# Tuning a nanobody against a Thermithiobacillus DUF167 protein

The target is a DUF167 domain-containing protein from Thermithiobacillus. The site combines a helical stretch near its C-terminus with neighboring strands and an N-terminal loop.

Target sequence: MSQAAPAPYRWVAGDLILSVHVQPGAKRTQVAGLHAGAVKIRLQARPVEGAANAALIAFLAEQFGLPRKAVQILQGESSREKRLRLRTPAPERVAAVLQSWVLQA

Starting nanobody (VHH): EVQLQESGGGLVQAGGSLRLSCAASGSTISTYSVGWYRQAPGKQREVVAVILGDGIPFYVDSVKGRFTISRDNAKNTVYLQMNSLKPEDTAVYYCNVASLRVLRVIEWGKGTLVTVSS

Here is the predicted structure of the unmutated complex.
Amino acid sequence: MSQAAPAPYRWVAGDLILSVHVQPGAKRTQVAGLHAGAVKIRLQARPVEGAANAALIAFLAEQFGLPRKAVQILQGESSREKRLRLRTPAPERVAAVLQSWVLQA
Amino acid sequence: EVQLQESGGGLVQAGGSLRLSCAASGSTISTYSVGWYRQAPGKQREVVAVILGDGIPFYVDSVKGRFTISRDNAKNTVYLQMNSLKPEDTAVYYCNVASLRVLRVIEWGKGTLVTVSS
Repeated sequence: MSQAAPAPYRWVAGDLILSVHVQPGAKRTQVAGLHAGAVKIRLQARPVEGAANAALIAFLAEQFGLPRKAVQILQGESSREKRLRLRTPAPERVAAVLQSWVLQA
Repeated sequence: EVQLQESGGGLVQAGGSLRLSCAASGSTISTYSVGWYRQAPGKQREVVAVILGDGIPFYVDSVKGRFTISRDNAKNTVYLQMNSLKPEDTAVYYCNVASLRVLRVIEWGKGTLVTVSS
């Protein structure tokens, strides 16, 4: 019997694919653990689609040391459940960021 | 479940060295992330260094070049070699074991005090 709890991220050819659950309207942006296998992110952004997506992209770019253009929403542009592609983040930076998120959760 | 015990703390003069150990019992930690953190009086706990299951390390900028994290999976132990110590390194040092796959700390150690005198 195997328990397959999917990770909220996976590597694809040097890119990081990240599953997130977004909760806009927070007083500060922070990671709050997992929600149904996705990284739960409370966003300091107005609860309107464009502002939330821009805030999410900015947050992830800053965390992973990437330009904003390297962060792309693949699915869920109008949904709280999003899948994103982060282009070529450094593996050491990814480890540091995920470890930081473990502590916030 | 896993239990963690730090050791190696103590009083040292500035410029000196200490080696901290984080020994795990109850479960093997070889595939988990292990981190060293510190908390100085009146300050929040901060990351010092992390080592992944595959041995890739990460250091906060303030300790790069002075501190080295390493793991000995045969002894189920992670080390922090601290060289060129400064008074601002004074803190209680904690280790933890975490799973990055599920974003959870598995366990924290109890802490070991490092005091660096001038």

All structures here are models, so every effect on binding is a prediction too. Numbering runs sequentially along each chain and follows no antibody scheme.

At the start, the binder's Ser33 and Tyr37 hydrogen-bond to target Gln99, its CDR2 lies against target Ala95 and Ala96, and its CDR3 reaches from the helix to the strands and loop. Each design modifies the current lead, initially this starting nanobody.

## 1. R104F

Binder Arg104, in CDR3, only grazes target Val102. After R104F, the binder is predicted to bind far more loosely.

The mutant has no reliable modeled placement on the target. So faint an original contact doesn't explain the loss, though an aromatic ring here might change how CDR3 folds.

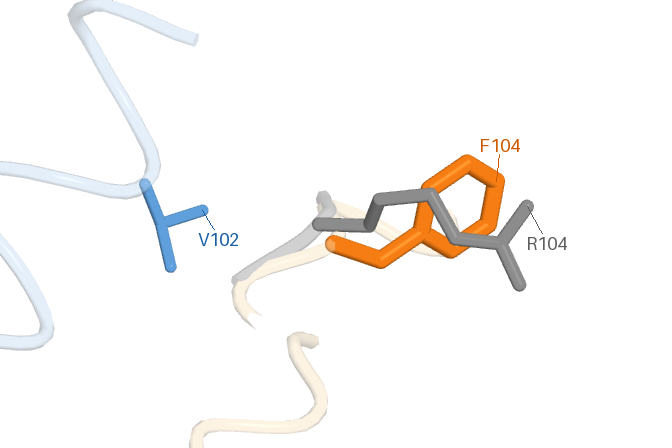
R104F beside target Val102, with the old side chain in gray, the new one in orange and the target in blue. In every panel, a dashed line is a polar contact in that particular model; a bond that most other predictions lack is treated as absent in the text.

## 2. L52K

Binder Leu52, in CDR2, rests against target Ala95. With L52K, binding would be expected to suffer.

No convincing bound arrangement emerges. Alanine's methyl group offers nothing to offset a charge, so lysine may pay a penalty for shedding water there.

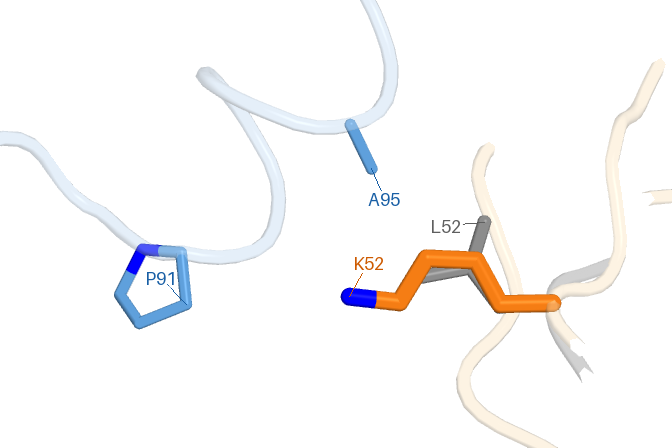
L52K with target Pro91 and Ala95.

## 3. L52F

The same leucine over target Ala95 now becomes aromatic. L52F is predicted to have essentially no effect on binding, and the leucine stays.

Phenylalanine still meets Ala95 and finds no new partner, which suggests that extra hydrophobic bulk has little to gain here.

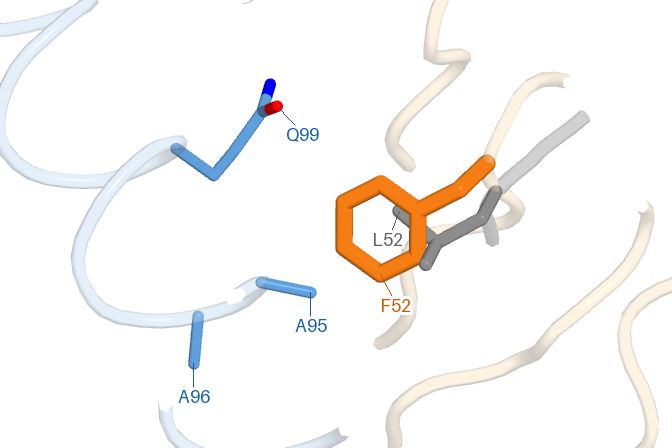
L52F with target Ala95, Ala96 and Gln99.

## 4. V50R/R101L

In the binder, CDR2 Val50 sits against target Gln99, while CDR3 Arg101 hydrogen-bonds to the backbone of target Ala5 and leans on Ala7. Think of V50R/R101L as a major downgrade to predicted binding.

The complex is too uncertain to read contacts from. Arginine could crowd target Gln99, and a leucine side chain cannot donate a hydrogen bond, but the two effects can't be separated.

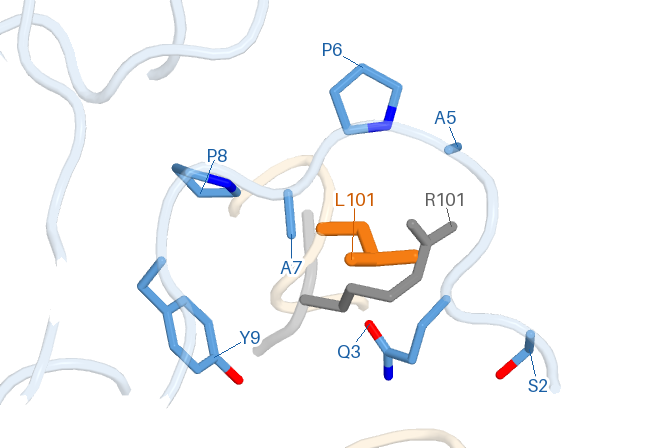
R101L with the target's N-terminal residues, including Ala5, Pro6 and Ala7.

## 5. T31R/F58Y

Binder Thr31, in CDR1, has no consistent target contact, and Phe58, in CDR2, covers target Ala96. The binder bearing T31R/F58Y is predicted to perform like the current lead, so neither mutation is kept.

The new arginine finds no steady partner either, and tyrosine covers Ala96 as before. Both changes seem to leave the interface largely alone.

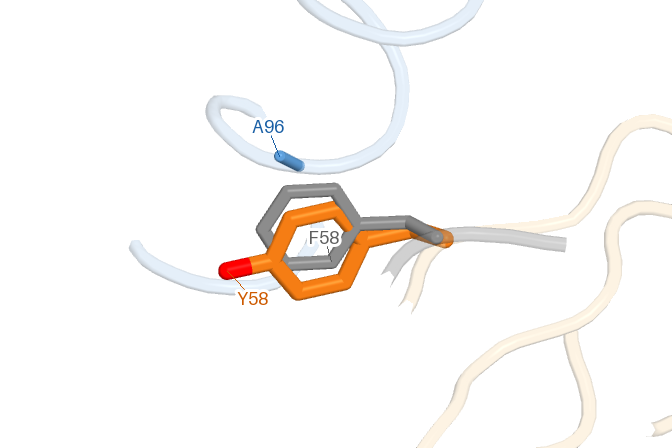
F58Y next to target Ala96.

## 6. S99T

Binder Ser99, in CDR3, makes only glancing contact with target Val102. Computed affinity following S99T turns out lower.

The binder's position becomes uncertain, and the contacts offer no clear cause. Threonine's branched side chain may fit poorly within the loop.

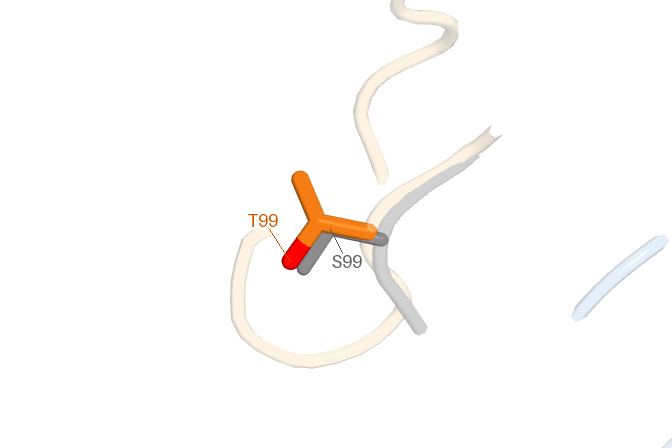
S99T, with no target residue near enough to show.

## 7. N96D

Binder Asn96, at the base of CDR3, lightly brushes target Gln99 and Leu103. After N96D, the binder is predicted to bind more loosely.

There is no dependable model of the new contacts. Aspartate is about the same size, so the likelier problems are its charge in a sheltered spot and the loss of a hydrogen-bond donor.

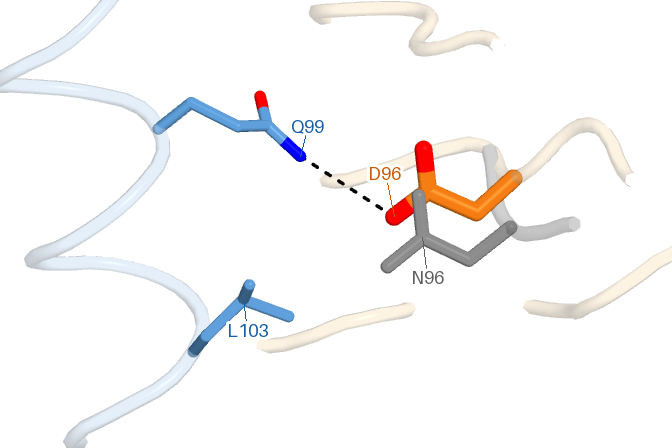
N96D near target Gln99 and Leu103.

## 8. V50E/L103V

Binder Val50 touches target Gln99, and binder Leu103, in CDR3, nestles among target Leu34, Val39 and Val102. If V50E/L103V were made, predicted binding would be severely compromised.

The mutant cannot be placed with confidence. Glutamate may bury a charge, and valine may be too short for the hydrophobic patch. Either or both could be responsible.

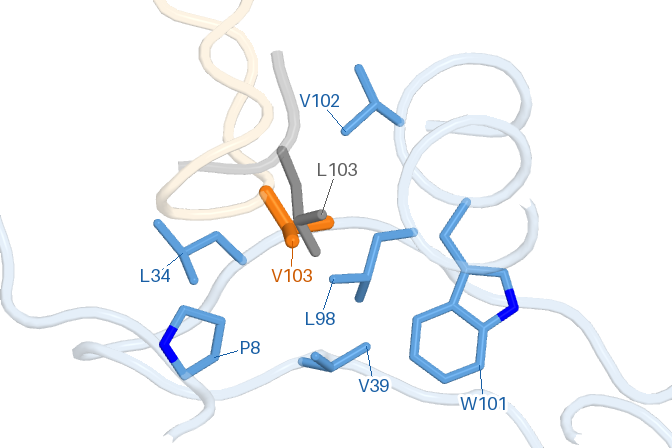
L103V among target residues including Leu34, Val39, Trp101 and Val102.

## 9. R101Y

Binder Arg101, which holds the target's Ala5 backbone and lies against Ala7, now changes alone. R101Y is expected to weaken binding.

Its bound geometry is unresolved. A rigid ring probably cannot reproduce the way a long, flexible arginine reaches a backbone carbonyl.

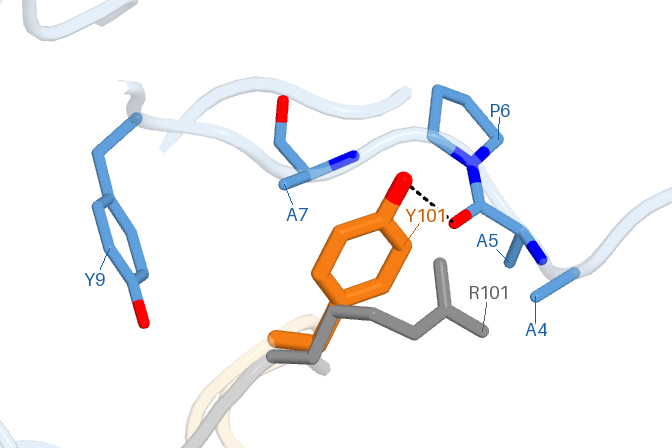
R101Y with target Ala4 through Ala7 and Tyr9.

## 10. L52T

Binder Leu52, against target Ala95, becomes a small polar residue. Think of L52T as an upgrade to predicted binding. This design becomes the current lead.

Threonine touches the same alanine, so contacts alone don't explain the gain. Given that lysine fares worse and phenylalanine changes little, a compact, uncharged side chain may let CDR2 settle more comfortably on the helix.

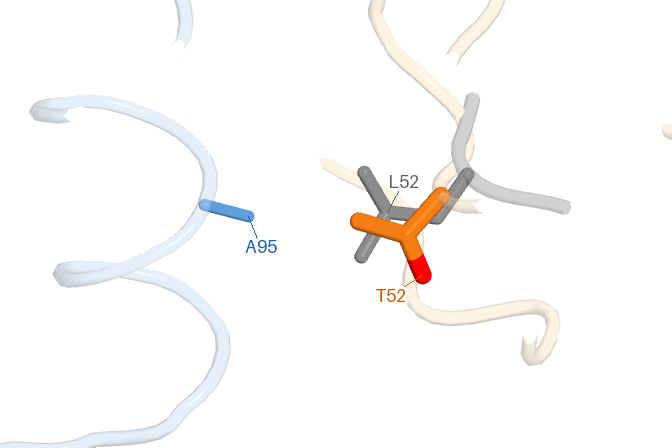
L52T beside target Ala95.

## 11. F58W

With L52T in place, binder Phe58, over target Ala96, is enlarged. The binder bearing F58W is predicted to underperform the current lead.

Tryptophan keeps Ala96 and also reaches target Glu92, so touching more of the target is no guarantee of improvement. Tyrosine appears tolerated in design 5, which suggests that this spot suits a single ring better than a fused pair.

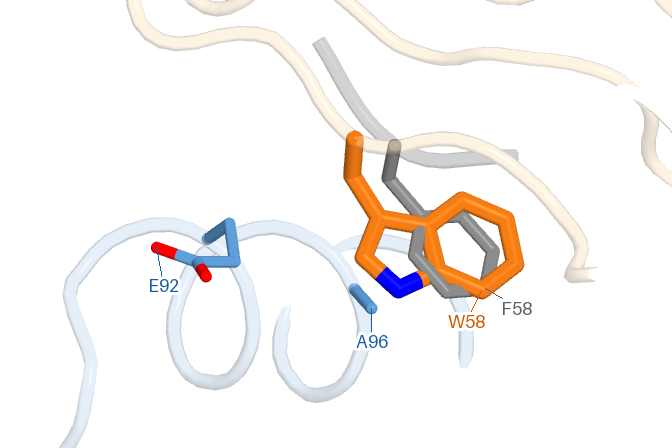
F58W with target Glu92 and Ala96.

## 12. L100F

Binder Leu100, in CDR3, contacts target Leu98. Predicted affinity following L100F turns out higher, and the current lead is now L52T/L100F.

Phenylalanine retains target Leu98 and adds Tyr9, Gln99 and Val102, while binder Leu103 picks up target Trp101. The broad ring probably fills space between helix and strand that leucine leaves open.

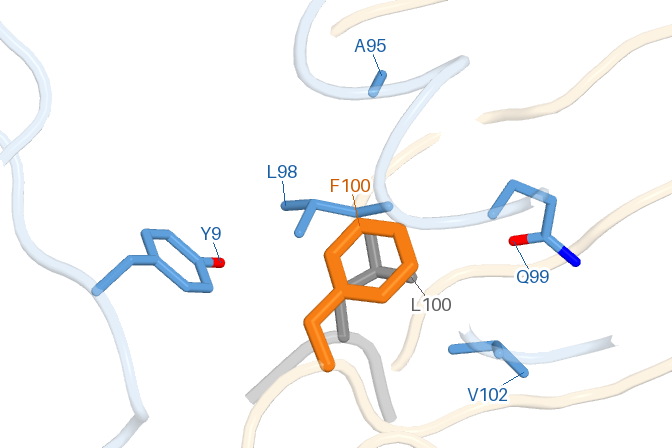
L100F among target Tyr9, Ala95, Leu98, Gln99 and Val102.

## 13. F100L/V102T

Binder Phe100 spans target Tyr9, Leu98, Gln99 and Val102, whereas the binder's own Val102, also in CDR3, just skims target Leu34. After F100L/V102T, the binder is expected to bind more loosely.

Leucine falls back to target Leu98 alone, and threonine skims Leu34 as valine does. Since design 12 isolates position 100, losing the ring is the probable cause.

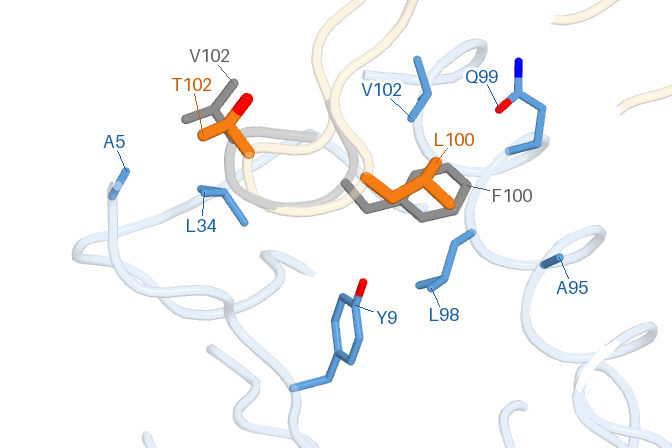
F100L/V102T with target residues including Tyr9, Leu34 and Leu98.

## 14. F100L/R101A

Here binder Phe100, with its broad contact around target Leu98, changes along with Arg101, the partner of target Ala5 and Ala7. If F100L/R101A were made, binding would be expected to suffer badly.

Leucine again keeps only Leu98. Alanine loses the hydrogen bond and merely brushes target Ala5, Ala7, Pro8 and Leu34, and binder Thr52 loses its contact with target Ala95. The drop exceeds that of design 13, which, together with R101Y, suggests that the arginine matters in its own right.

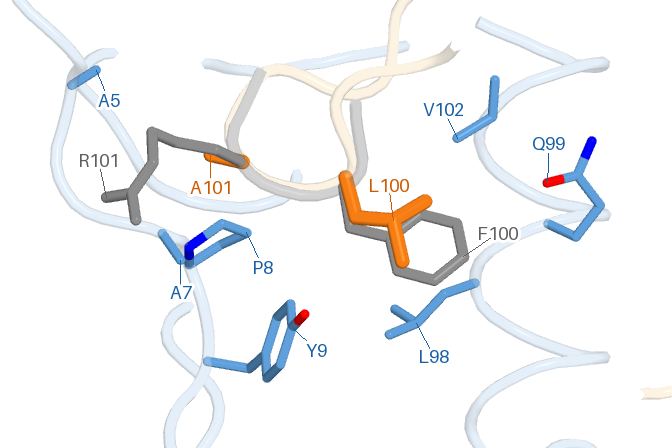
F100L/R101A with target residues including Ala5, Ala7, Tyr9 and Leu98.

## 15. P57Q/I106L

Binder Pro57, in CDR2, scarcely reaches target Glu92, and binder Ile106, in CDR3, has no stable target contact. P57Q/I106L improves predicted binding, and both mutations join the current lead.

Glutamine is just as marginal at Glu92 and leucine has no steady partner, so the contacts don't account for the gain. A change in loop shape or flexibility is plausible, but neither mutation can be credited alone.

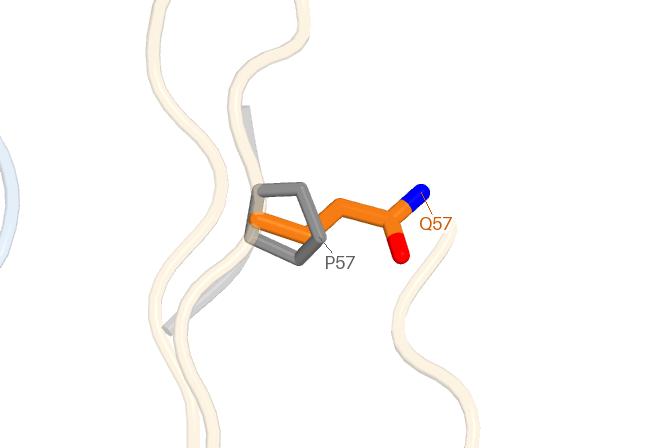
P57Q, with no target residue close enough to draw.

## 16. V102R

Binder Val102 sits at the fringe of target Leu34. Think of V102R as a neutral mutation for predicted binding. It is not carried forward.

Arginine makes the same faint contact, and its charge can probably stay in water.

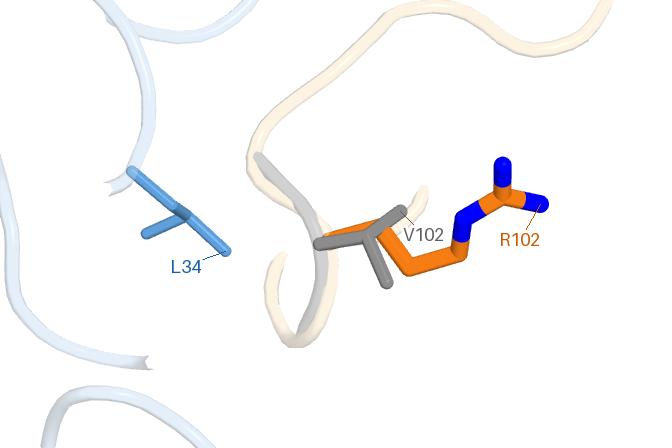
V102R beside target Leu34.

## The final design and what this target wants

The best design overall is design 15, carrying L52T/P57Q/L100F/I106L. It is predicted to bind far better than the starting nanobody, and its interface is modeled with confidence.

Final sequence: EVQLQESGGGLVQAGGSLRLSCAASGSTISTYSVGWYRQAPGKQREVVAVITGDGIQFYVDSVKGRFTISRDNAKNTVYLQMNSLKPEDTAVYYCNVASFRVLRVLEWGKGTLVTVSS

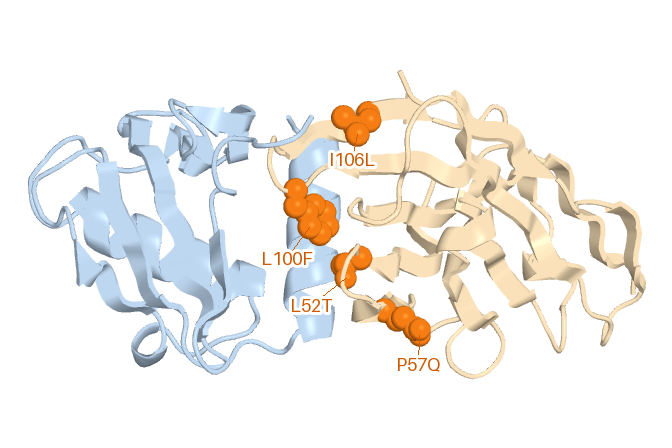
The final complex, with the target in pale blue, the binder in pale orange and the side chains that differ from the start as orange spheres.

The predictions favor a CDR3 with substantial hydrophobic side chains between the target's helix and strands. That means phenylalanine at binder position 100, against target Tyr9, Leu98, Gln99 and Val102, and leucine at binder position 103, against target Gly33, Leu34, Val39, Trp101 and Val102. Between them, binder Arg101 supplies a long hydrogen-bond donor for the target's N-terminal backbone.

Along the helix, the favored surface is uncharged. In the final model, binder Ser33, Tyr37 and Asn96 hydrogen-bond to target Gln99, with binder Val50 alongside. Compact threonine suits position 52 over target Ala95, and a single aromatic ring suits position 58 over target Ala96. Binder Ala98 and Val105 cover target Val102, while framework Tyr37 and Trp108 cover target Leu103, though none of these binder residues is varied. Binder Gln57 and Leu106 are favored as a pair despite little direct contact.

The predictions argue against charge at binder positions 52 and 96, and more tentatively at 50, where it appears only in double mutants. They also disfavor tryptophan at 58 and replacing Phe100 or Arg101. Light contact doesn't make a position free to change: binder position 102 accepts arginine, yet S99T lowers predicted binding and R104F lowers it sharply.